# Redesigning a two-helix binder for a sugar transporter subunit, question by question

The target is PTS sugar transporter subunit IIA from a Planctomycetota bacterium.

Target sequence: MNKSLIERAVVLPALLAEQKREAFAEVLDALLAAGAISPKTRKQALTQMLAREELGSTGLGNGVAVPHVKEADVEEVVLALAVSQAGLAFDAIDGRPVHTMFVVLGQKGAAPEEHLQVLRWVSELARNPDFRRFARSAGSADKLRELLLEMTTPHGR

Starting binder sequence: MSAEEIFARVEAALEMLVIIIEFMKSEDDDGHGGDDDDVDELEEIIEELLIRLERRYRRFRAA

Everything below is computed, not measured: each reported effect, like each structure, rests on how a structure prediction model rates the interface.

## 1. Glu5, Phe23 and Glu27

What happens when the starting design takes three replacements: glutamate 5 to tyrosine, phenylalanine 23 to methionine and glutamate 27 to proline? Glu5, early in the binder's first helix, has no steady contact. Phe23, near that helix's end, packs against the target's Leu60, Gly61, Asn62, Val64, Ala126 and Arg127. Glu27, in the loop that follows, forms a salt bridge with the target's Arg127.

Prediction: the trio is expected to hurt, so the starting design stays the best. Tyr5 gains packing on the target's Leu55, and Met23 keeps most of the old pocket but loses Gly61 and Asn62. Pro27 has no charge to offer Arg127, which may be part of the cost.

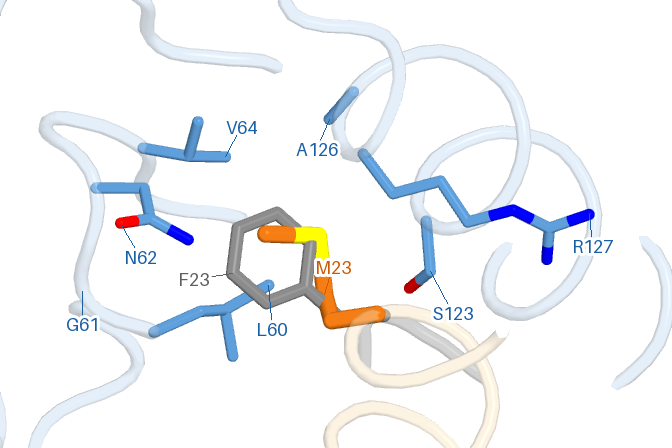
Close-up of phenylalanine 23 to methionine, old side chain gray and new one orange, with the target's Leu60, Gly61, Asn62, Val64, Ser123, Ala126 and Arg127 in blue. These views use one predicted model apiece and draw its polar contacts as dashes; the text goes by what most predictions agree on, which may be fewer bonds.

## 2. Glu22, Lys25 and Leu50

What if glutamate 22 becomes proline, lysine 25 arginine and leucine 50 lysine, again in the starting design? Glu22, in the first helix, forms a salt bridge with the target's Arg127, touches Arg120 and Ser123, and sits close to the like-charged Glu124. Lys25, in the loop, only grazes Arg127. Leu50, in the second helix, packs on the target's Leu116.

Prediction: this design ranks lower and is not carried forward. Pro22 keeps only faint contact with Glu124 and Arg127, and Arg25 does no more than Lys25 did. Lys50 loses Leu116 and ends up near the target's Lys70. A likely reason is charge: one attraction is lost and one repulsion added.

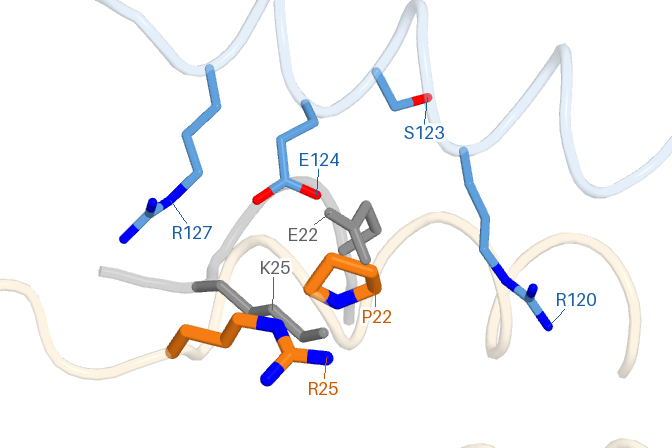
Close-up of glutamate 22 to proline and lysine 25 to arginine, with the target's Arg120, Ser123, Glu124 and Arg127.

## 3. Glu15, Lys25 and Glu47

Can the starting design trade charge for bulk, with glutamate 15 to leucine, lysine 25 to glutamine and glutamate 47 to phenylalanine? Glu15, midway along the first helix, forms a salt bridge with the target's Arg52 and hydrogen bonds to His68 and His115. Glu47, in the second helix, forms a salt bridge with Arg120 and packs on Leu116. Lys25 still only grazes Arg127.

Prediction: the modelled interaction gets weaker, and the starting design remains the best. Leu15 packs on His115 alone. Phe47 rests on the target's Glu113 and Leu116 but no longer pairs with Arg120. Two nonpolar side chains probably cannot replace the lost charge pairing, though the design does not show which loss matters more.

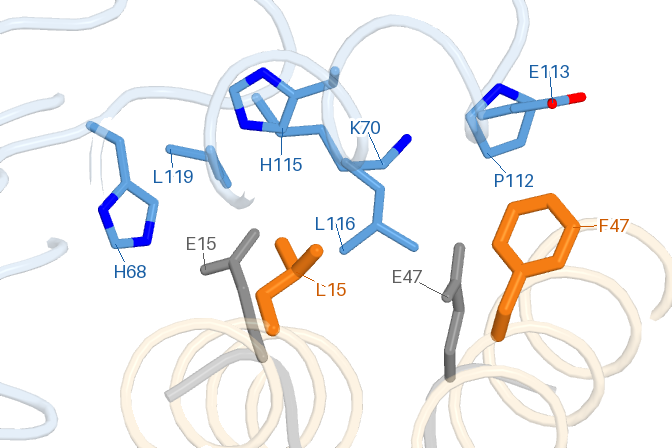
Close-up of glutamate 15 to leucine and glutamate 47 to phenylalanine, with the target's His68, Lys70, Pro112, Glu113, His115, Leu116 and Leu119.

## 4. Ala12, Glu22, Lys25 and Ser26

How does the starting design respond to alanine 12 to leucine, glutamate 22 to lysine, lysine 25 to alanine and serine 26 to alanine? Ala12, in the first helix, packs on the target's Leu55. Glu22 has its salt bridge with Arg127, while Lys25 and Ser26 both lie at the edge of that same arginine.

Prediction: the modelled interface deteriorates sharply, and the design is set aside. The model no longer places the binder with confidence, so there are no new contacts to read. Lys22 would put a positive charge near Arg120 and Arg127, a plausible source of trouble, but the larger Leu12 arrived at the same time.

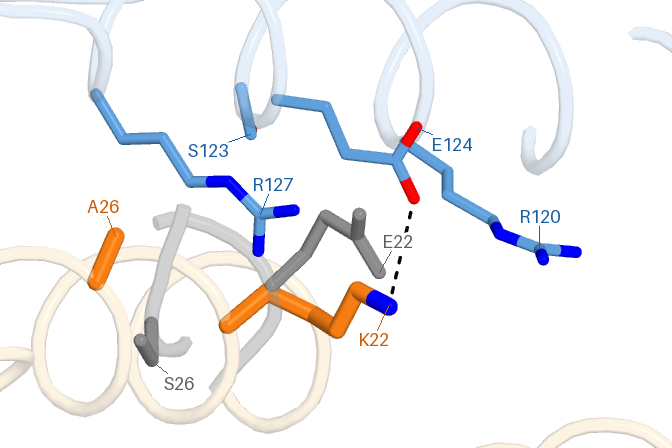
Close-up of glutamate 22 to lysine and serine 26 to alanine, with the target's Arg120, Ser123, Glu124 and Arg127.

## 5. Met16, Ile19, Phe23 and Glu27

Do phenylalanine 23 to methionine and glutamate 27 to proline fare differently beside methionine 16 to asparagine and isoleucine 19 to methionine? In the starting design, Met16 packs on the target's Arg52 and Thr58, and Ile19 on Leu60 and Leu119. Both lie on the first helix. Phe23 fills its pocket around Leu60 and Arg127, and Glu27 pairs with Arg127.

Prediction: this design is predicted to bind better and becomes the best design so far. Asn16 hydrogen bonds to the target's Arg52 and to the backbone of Ser57. Met19 keeps Leu60 and Leu119 and adds Val66. Met23 packs much as it did in the first design, and Pro27 makes no steady contact. The polar Asn16 may suit this polar spot better than methionine, but no single replacement can be credited.

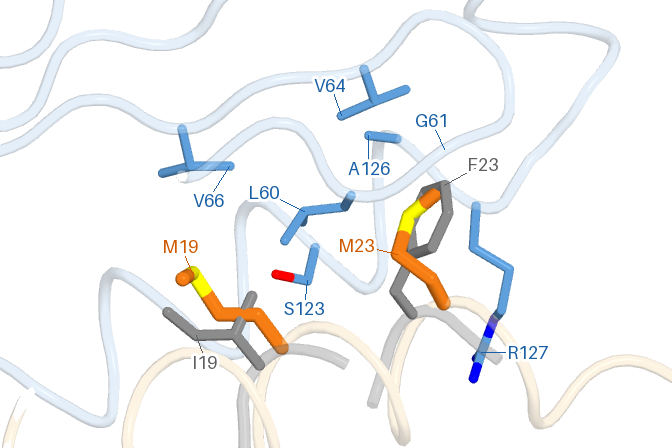
Close-up of phenylalanine 23 to methionine and isoleucine 19 to methionine, with the target's Leu60, Gly61, Val64, Val66, Ser123, Ala126 and Arg127.

## 6. Ala12, Glu15 and Glu47

Starting from this new best, what do alanine 12 to leucine, glutamate 15 to aspartate and glutamate 47 to glutamine do? Ala12 packs on the target's Arg52 and Leu55, and its backbone hydrogen bonds to Arg52. Glu15 forms salt bridges with Arg52 and Lys70, and Glu47 forms one with Arg120.

Prediction: the replacements are expected to hurt badly, and the best design so far is unchanged. The binder loses its confident placement, so nothing can be said about new contacts. Asp15 keeps the charge on a shorter side chain, and Leu12 is bulkier than alanine. Size is therefore a reasonable suspect at both positions, without proof for either.

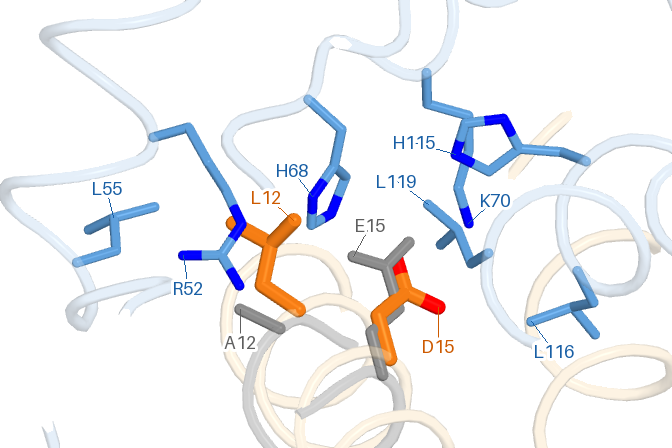
Close-up of glutamate 15 to aspartate and alanine 12 to leucine, with the target's Arg52, Leu55, His68, Lys70, His115, Leu116 and Leu119.

## 7. Glu11, Lys25 and Glu41

Are three charged residues dispensable? The replacements are glutamate 11 to isoleucine, lysine 25 to leucine and glutamate 41 to alanine. Glu11, in the first helix, forms a salt bridge with the target's Lys70. Lys25 packs on Arg127 but sits near two like charges, Arg120 and Arg127. Glu41, in the second helix, has no steady contact.

Prediction: the design ranks level with the best design so far, which is kept. Ile11 just grazes Lys70, Leu25 still packs on Arg127, and Ala41 touches nothing steadily. Losing the Lys70 salt bridge may be offset by removing the positive charge at position 25.

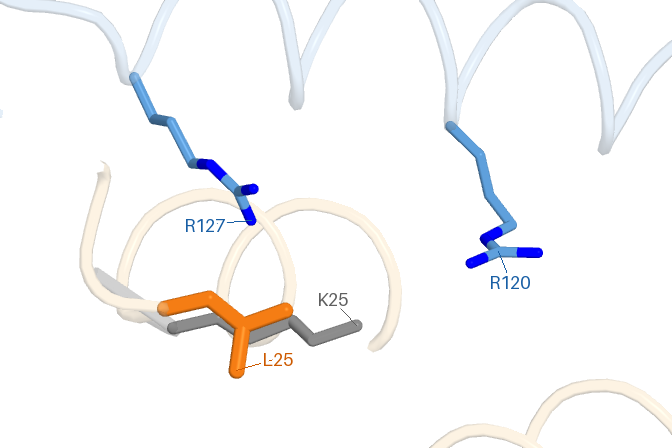
Close-up of lysine 25 to leucine, with the target's Arg120 and Arg127.

## 8. Asn16, Arg55 and Arg58

What follows from asparagine 16 to aspartate, arginine 55 to serine and arginine 58 to isoleucine? Asn16 hydrogen bonds to the target's Arg52 and to the backbone of Ser57. In the second helix, Arg55 forms a salt bridge with Glu113, and Arg58 hydrogen bonds to the backbone of Ala110.

Prediction: the modelled interaction gets much weaker, and the design is dropped. Asp16 forms a salt bridge with Arg52 but loses the hydrogen bond at Ser57, while Ser55 and Ile58 have no steady contacts. Removing two positive charges near the target's acidic Glu113 and Glu71 probably contributes.

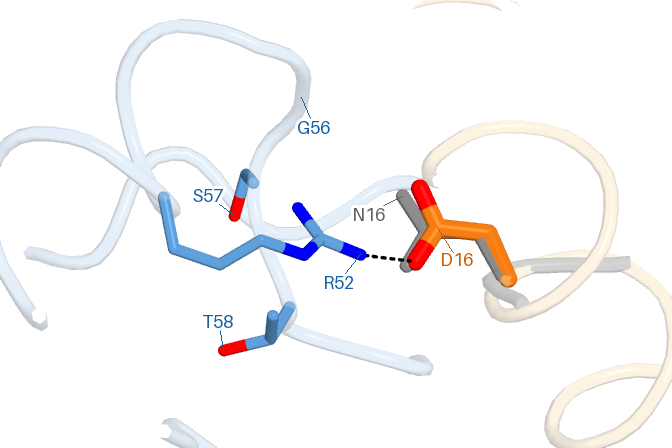
Close-up of asparagine 16 to aspartate, with the target's Arg52, Gly56, Ser57 and Thr58.

## 9. Glu22, Glu47, Leu50 and Arg61

How much charge rearrangement does the best design so far tolerate? Here glutamate 22 becomes glutamine, glutamate 47 proline, leucine 50 glutamate and arginine 61 lysine. Glu22 forms salt bridges with the target's Arg120 and Arg127, and Glu47 with Arg120. Leu50 packs on Leu116, and Arg61, near the end of the second helix, pairs with Glu71.

Prediction: the design is predicted to bind worse, and the best is unchanged. Gln22 still packs on Arg120, Ser123 and Glu124 but has no charge for the arginines. Pro47 barely reaches its old neighbors, Glu50 still packs on Leu116, and Lys61 loses Glu71. The lost charge pairs are the likeliest explanation.

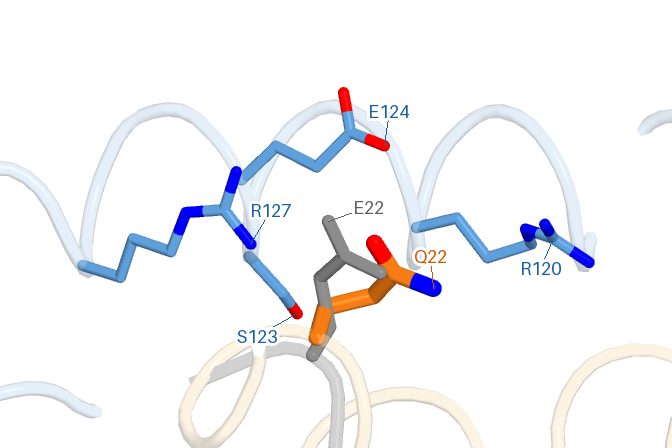
Close-up of glutamate 22 to glutamine, with the target's Arg120, Ser123, Glu124 and Arg127.

## 10. Glu47, Glu54 and Arg61

What if the second helix alone changes, with glutamate 47 to isoleucine, glutamate 54 to methionine and arginine 61 to lysine? Each old residue forms a salt bridge: Glu47 with the target's Arg120, Glu54 with Lys70 and Arg61 with Glu71. Glu54 also packs on Pro112.

Prediction: the modelled interface improves, and this becomes the best design so far. Ile47 packs on Arg120, Met54 keeps its packing on Lys70 and Pro112, and Lys61 has no steady contact. Three salt bridges disappear, so the contacts alone do not explain the gain, and the replacements cannot be ranked against one another.

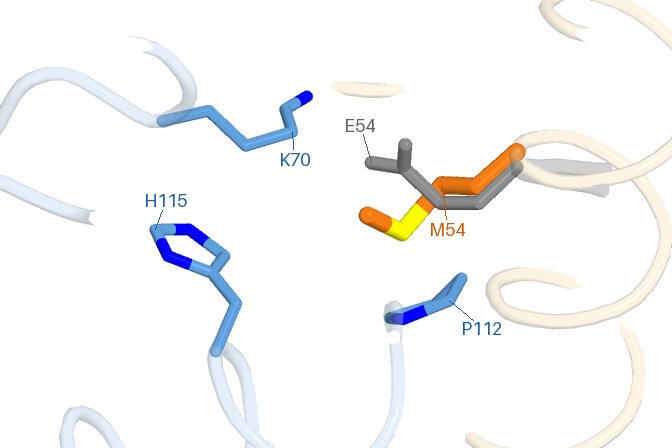
Close-up of glutamate 54 to methionine, with the target's Lys70, Pro112 and His115.

## 11. Glu15, Met23 and Arg58

Is there room for large aromatic rings? The replacements are glutamate 15 to tyrosine, methionine 23 to tryptophan and arginine 58 to tryptophan. Glu15 pairs with the target's Arg52 and hydrogen bonds to His68 and His115. Met23 packs among Leu60, Val64, Ser123, Ala126 and Arg127. Arg58 forms a salt bridge with Glu71.

Prediction: this design ranks far lower, leaving the best where it was. No confident placement remains, hence no new contacts. Bulk at three positions, plus the loss of two charged side chains, is a fair guess at the cause.

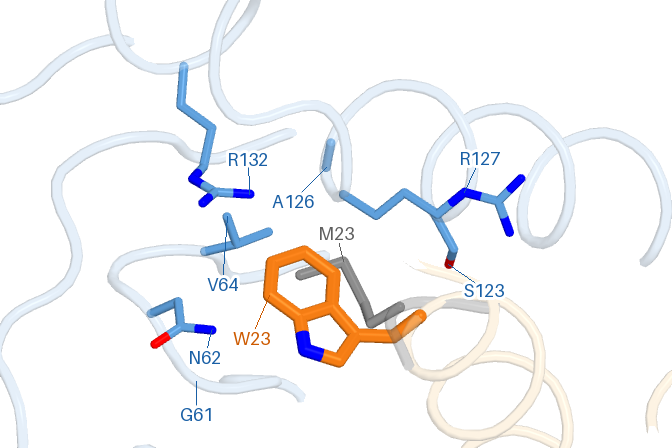
Close-up of methionine 23 to tryptophan, with the target's Gly61, Asn62, Val64, Ser123, Ala126, Arg127 and Arg132.

## 12. Glu15, Val18 and Lys25

What does the best design so far make of glutamate 15 to tryptophan, valine 18 to proline and lysine 25 to serine? Glu15 has the same charged and polar partners as before. Val18, one helical turn from it, packs on the target's Arg120, and Lys25 packs on Arg127.

Prediction: a large loss is expected, and the design is not kept. Once more the model finds no confident placement. Trp15 is bulky and uncharged where Glu15 served Arg52, which may matter, but Pro18 could be equally responsible.

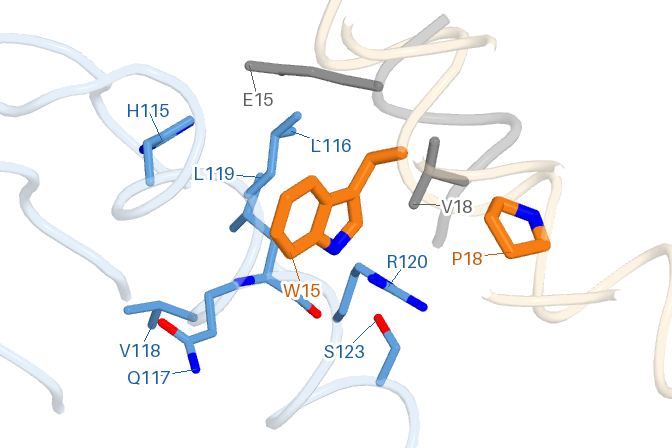
Close-up of glutamate 15 to tryptophan and valine 18 to proline, the variant laid onto the earlier design's pose, with the target's His115, Leu116, Gln117, Val118, Leu119, Arg120 and Ser123.

## 13. Glu11, Val18 and Arg58

Can glutamate 11 to isoleucine work in other company, here with valine 18 to isoleucine and arginine 58 to glutamate? Glu11 forms a salt bridge with the target's Lys70, Val18 packs on Arg120, and Arg58 pairs with Glu71 and hydrogen bonds to the backbone of Ala110.

Prediction: the design ranks higher and becomes the best design so far. Ile11 has no steady contact, and Ile18 packs on Arg120 as valine did. Glu58 sits near the like-charged Glu71, which should be unfavorable. The contacts therefore leave the improvement unexplained.

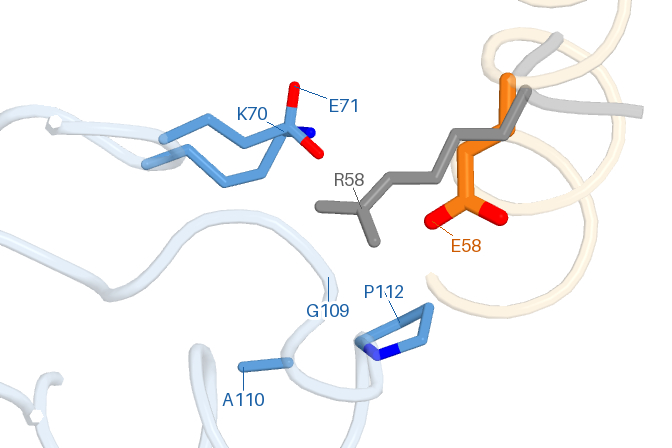
Close-up of arginine 58 to glutamate, with the target's Lys70, Glu71, Gly109, Ala110 and Pro112.

## 14. Met19, Leu50 and Glu58

Does restoring arginine at position 58 help when methionine 19 becomes glutamine and leucine 50 isoleucine? Met19 packs on the target's Leu60, Val66 and Leu119, Leu50 packs on Leu116, and Glu58 lies near Glu71.

Prediction: the modelled interface deteriorates, and the best design so far stands. Arg58 regains its salt bridge with Glu71 and its hydrogen bond to Ala110's backbone, and Ile50 still packs on Leu116. Gln19 gains hydrogen bonds to Ser123 and to Leu119's backbone but loses Val66. A polar side chain among nonpolar neighbors may be the cost.

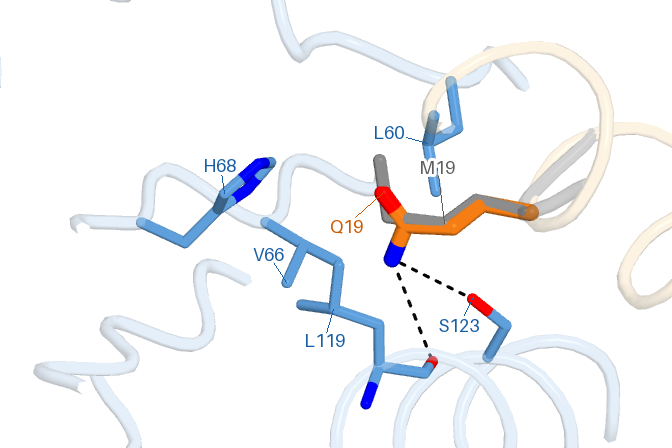
Close-up of methionine 19 to glutamine, with the target's Leu60, Val66, His68, Leu119 and Ser123.

## 15. Ala8, Arg9, Asn16 and Pro27

What if alanine 8 becomes glycine, arginine 9 valine, asparagine 16 aspartate and proline 27 serine? Ala8 grazes the target's Leu55, and Arg9 packs on it. Asn16 hydrogen bonds to Arg52 and to the backbone of Gly56 and Ser57, while Pro27 brushes Arg127.

Prediction: the replacements are expected to hurt, and none is carried forward. Asp16 again forms a salt bridge with Arg52 and loses its backbone partners. Val9 and Gly8 only graze Leu55, and Ser27 touches nothing steadily. The shorter Val9 and the altered polarity at position 16 are both plausible causes.

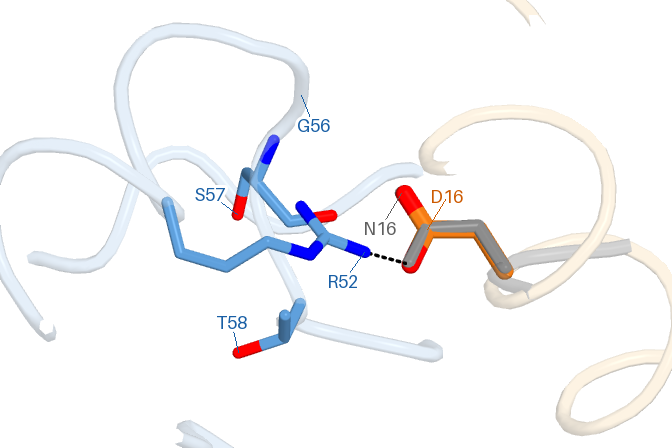
Close-up of asparagine 16 to aspartate, with the target's Arg52, Gly56, Ser57 and Thr58.

## 16. Arg9, Ala12 and Glu22

Would larger side chains along the first helix serve better, with arginine 9 to methionine, alanine 12 to tryptophan and glutamate 22 to tyrosine? Arg9 packs on the target's Leu55. Ala12 packs on Arg52 and Leu55, and its backbone hydrogen bonds to Arg52. Glu22 forms salt bridges with Arg120 and Arg127.

Prediction: the design is predicted to bind worse, and the best is retained. Trp12 still packs on Arg52 and Leu55 but loses the backbone hydrogen bond. Tyr22 packs on Arg120 and Ser123 without either salt bridge, and Met9 only grazes Leu55. The missing negative charge at position 22 is a likely contributor.

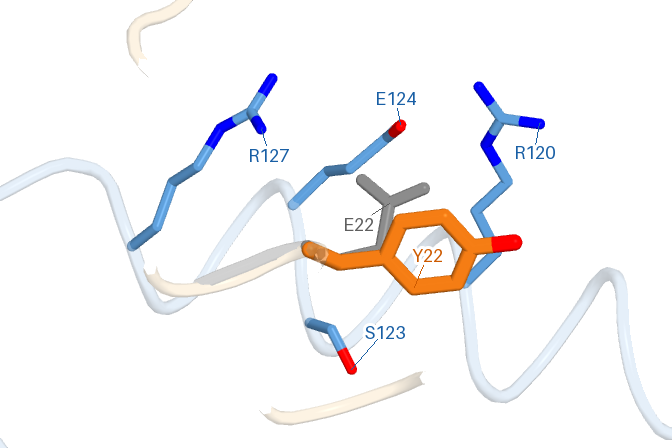
Close-up of glutamate 22 to tyrosine, with the target's Arg120, Ser123, Glu124 and Arg127.

## 17. Asp29, Ile51, Met54 and Arg55

How does the best design so far take aspartate 29 to glycine, isoleucine 51 to phenylalanine, methionine 54 to glutamate and arginine 55 to alanine? Asp29, in the loop, has no steady contact. Ile51 packs on the target's Pro112, Glu113 and Leu116, Met54 on Lys70, Pro112, His115 and Leu116, and Arg55 pairs with Glu113.

Prediction: there is no clear change in rank, and the best design so far is kept. Phe51 holds all three of its partners. Glu54 swaps its packing for a salt bridge with Lys70, and Ala55 loses Glu113. Gains and losses may roughly cancel.

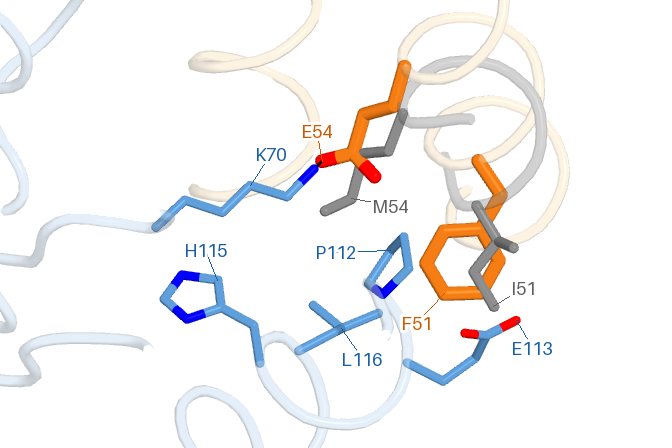
Close-up of isoleucine 51 to phenylalanine and methionine 54 to glutamate, with the target's Lys70, Pro112, Glu113, His115 and Leu116.

## What does this target want from a binder?

The overall best is the design from question 13, predicted to be far better than the starting one.

Final binder sequence: MSAEEIFARVIAALENLIMIIEMMKSPDDDGHGGDDDDVDELEEIIIELLIRLMRRYERFKAA

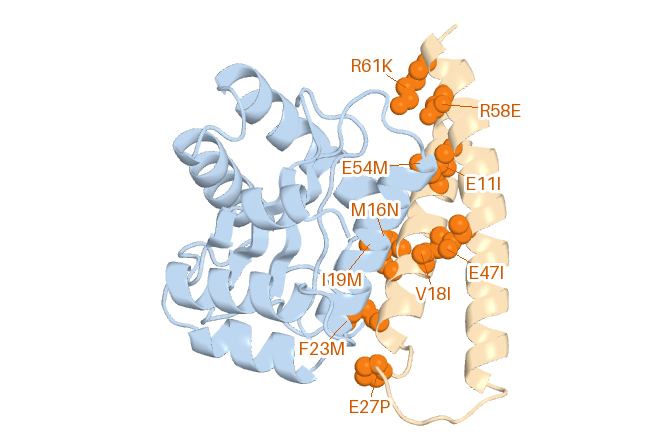
The whole final complex, target pale blue and binder pale orange, with the side chains that differ from the start as orange spheres.

The predictions favor a first helix that carries most of the interface. At position 15 they favor glutamate, facing the target's Arg52, His68 and His115: leucine, aspartate, tyrosine and tryptophan all came in designs that ranked lower. Glutamate also looks best at position 22, beside Arg120 and Arg127, where proline, lysine, glutamine and tyrosine did no better. Position 12 seems to want small alanine, since designs with leucine or tryptophan there lost ground. Position 16 favors neutral, polar asparagine over aspartate, even though aspartate pairs with Arg52.

Positions 19 and 23 face a largely nonpolar patch around the target's Leu60, and methionine serves at both in the best design. Glutamine at 19 and tryptophan at 23 appeared only in designs that fell back. Methionine 23 also appeared in one, so it is not enough alone.

On the second helix, leucine 50 packs on the target's Leu116, and no design replacing it ranked higher. Position 51 seems to accept isoleucine or phenylalanine. Isoleucine 47 and methionine 54 arrived together in an improved design, but a later design with glutamate back at 54 ranked level, so methionine is an option there, not a need. Arginine 55 pairs with Glu113, yet a design with alanine there also held level. Glutamate 58 belongs to the best design for reasons the contacts do not show.

What the predictions advise against is removing negative charge near Arg52, Arg120 and Arg127 at positions 15 and 22, and adding bulk at position 12. Because every design combined several replacements, these are tendencies to test one at a time, not settled rules.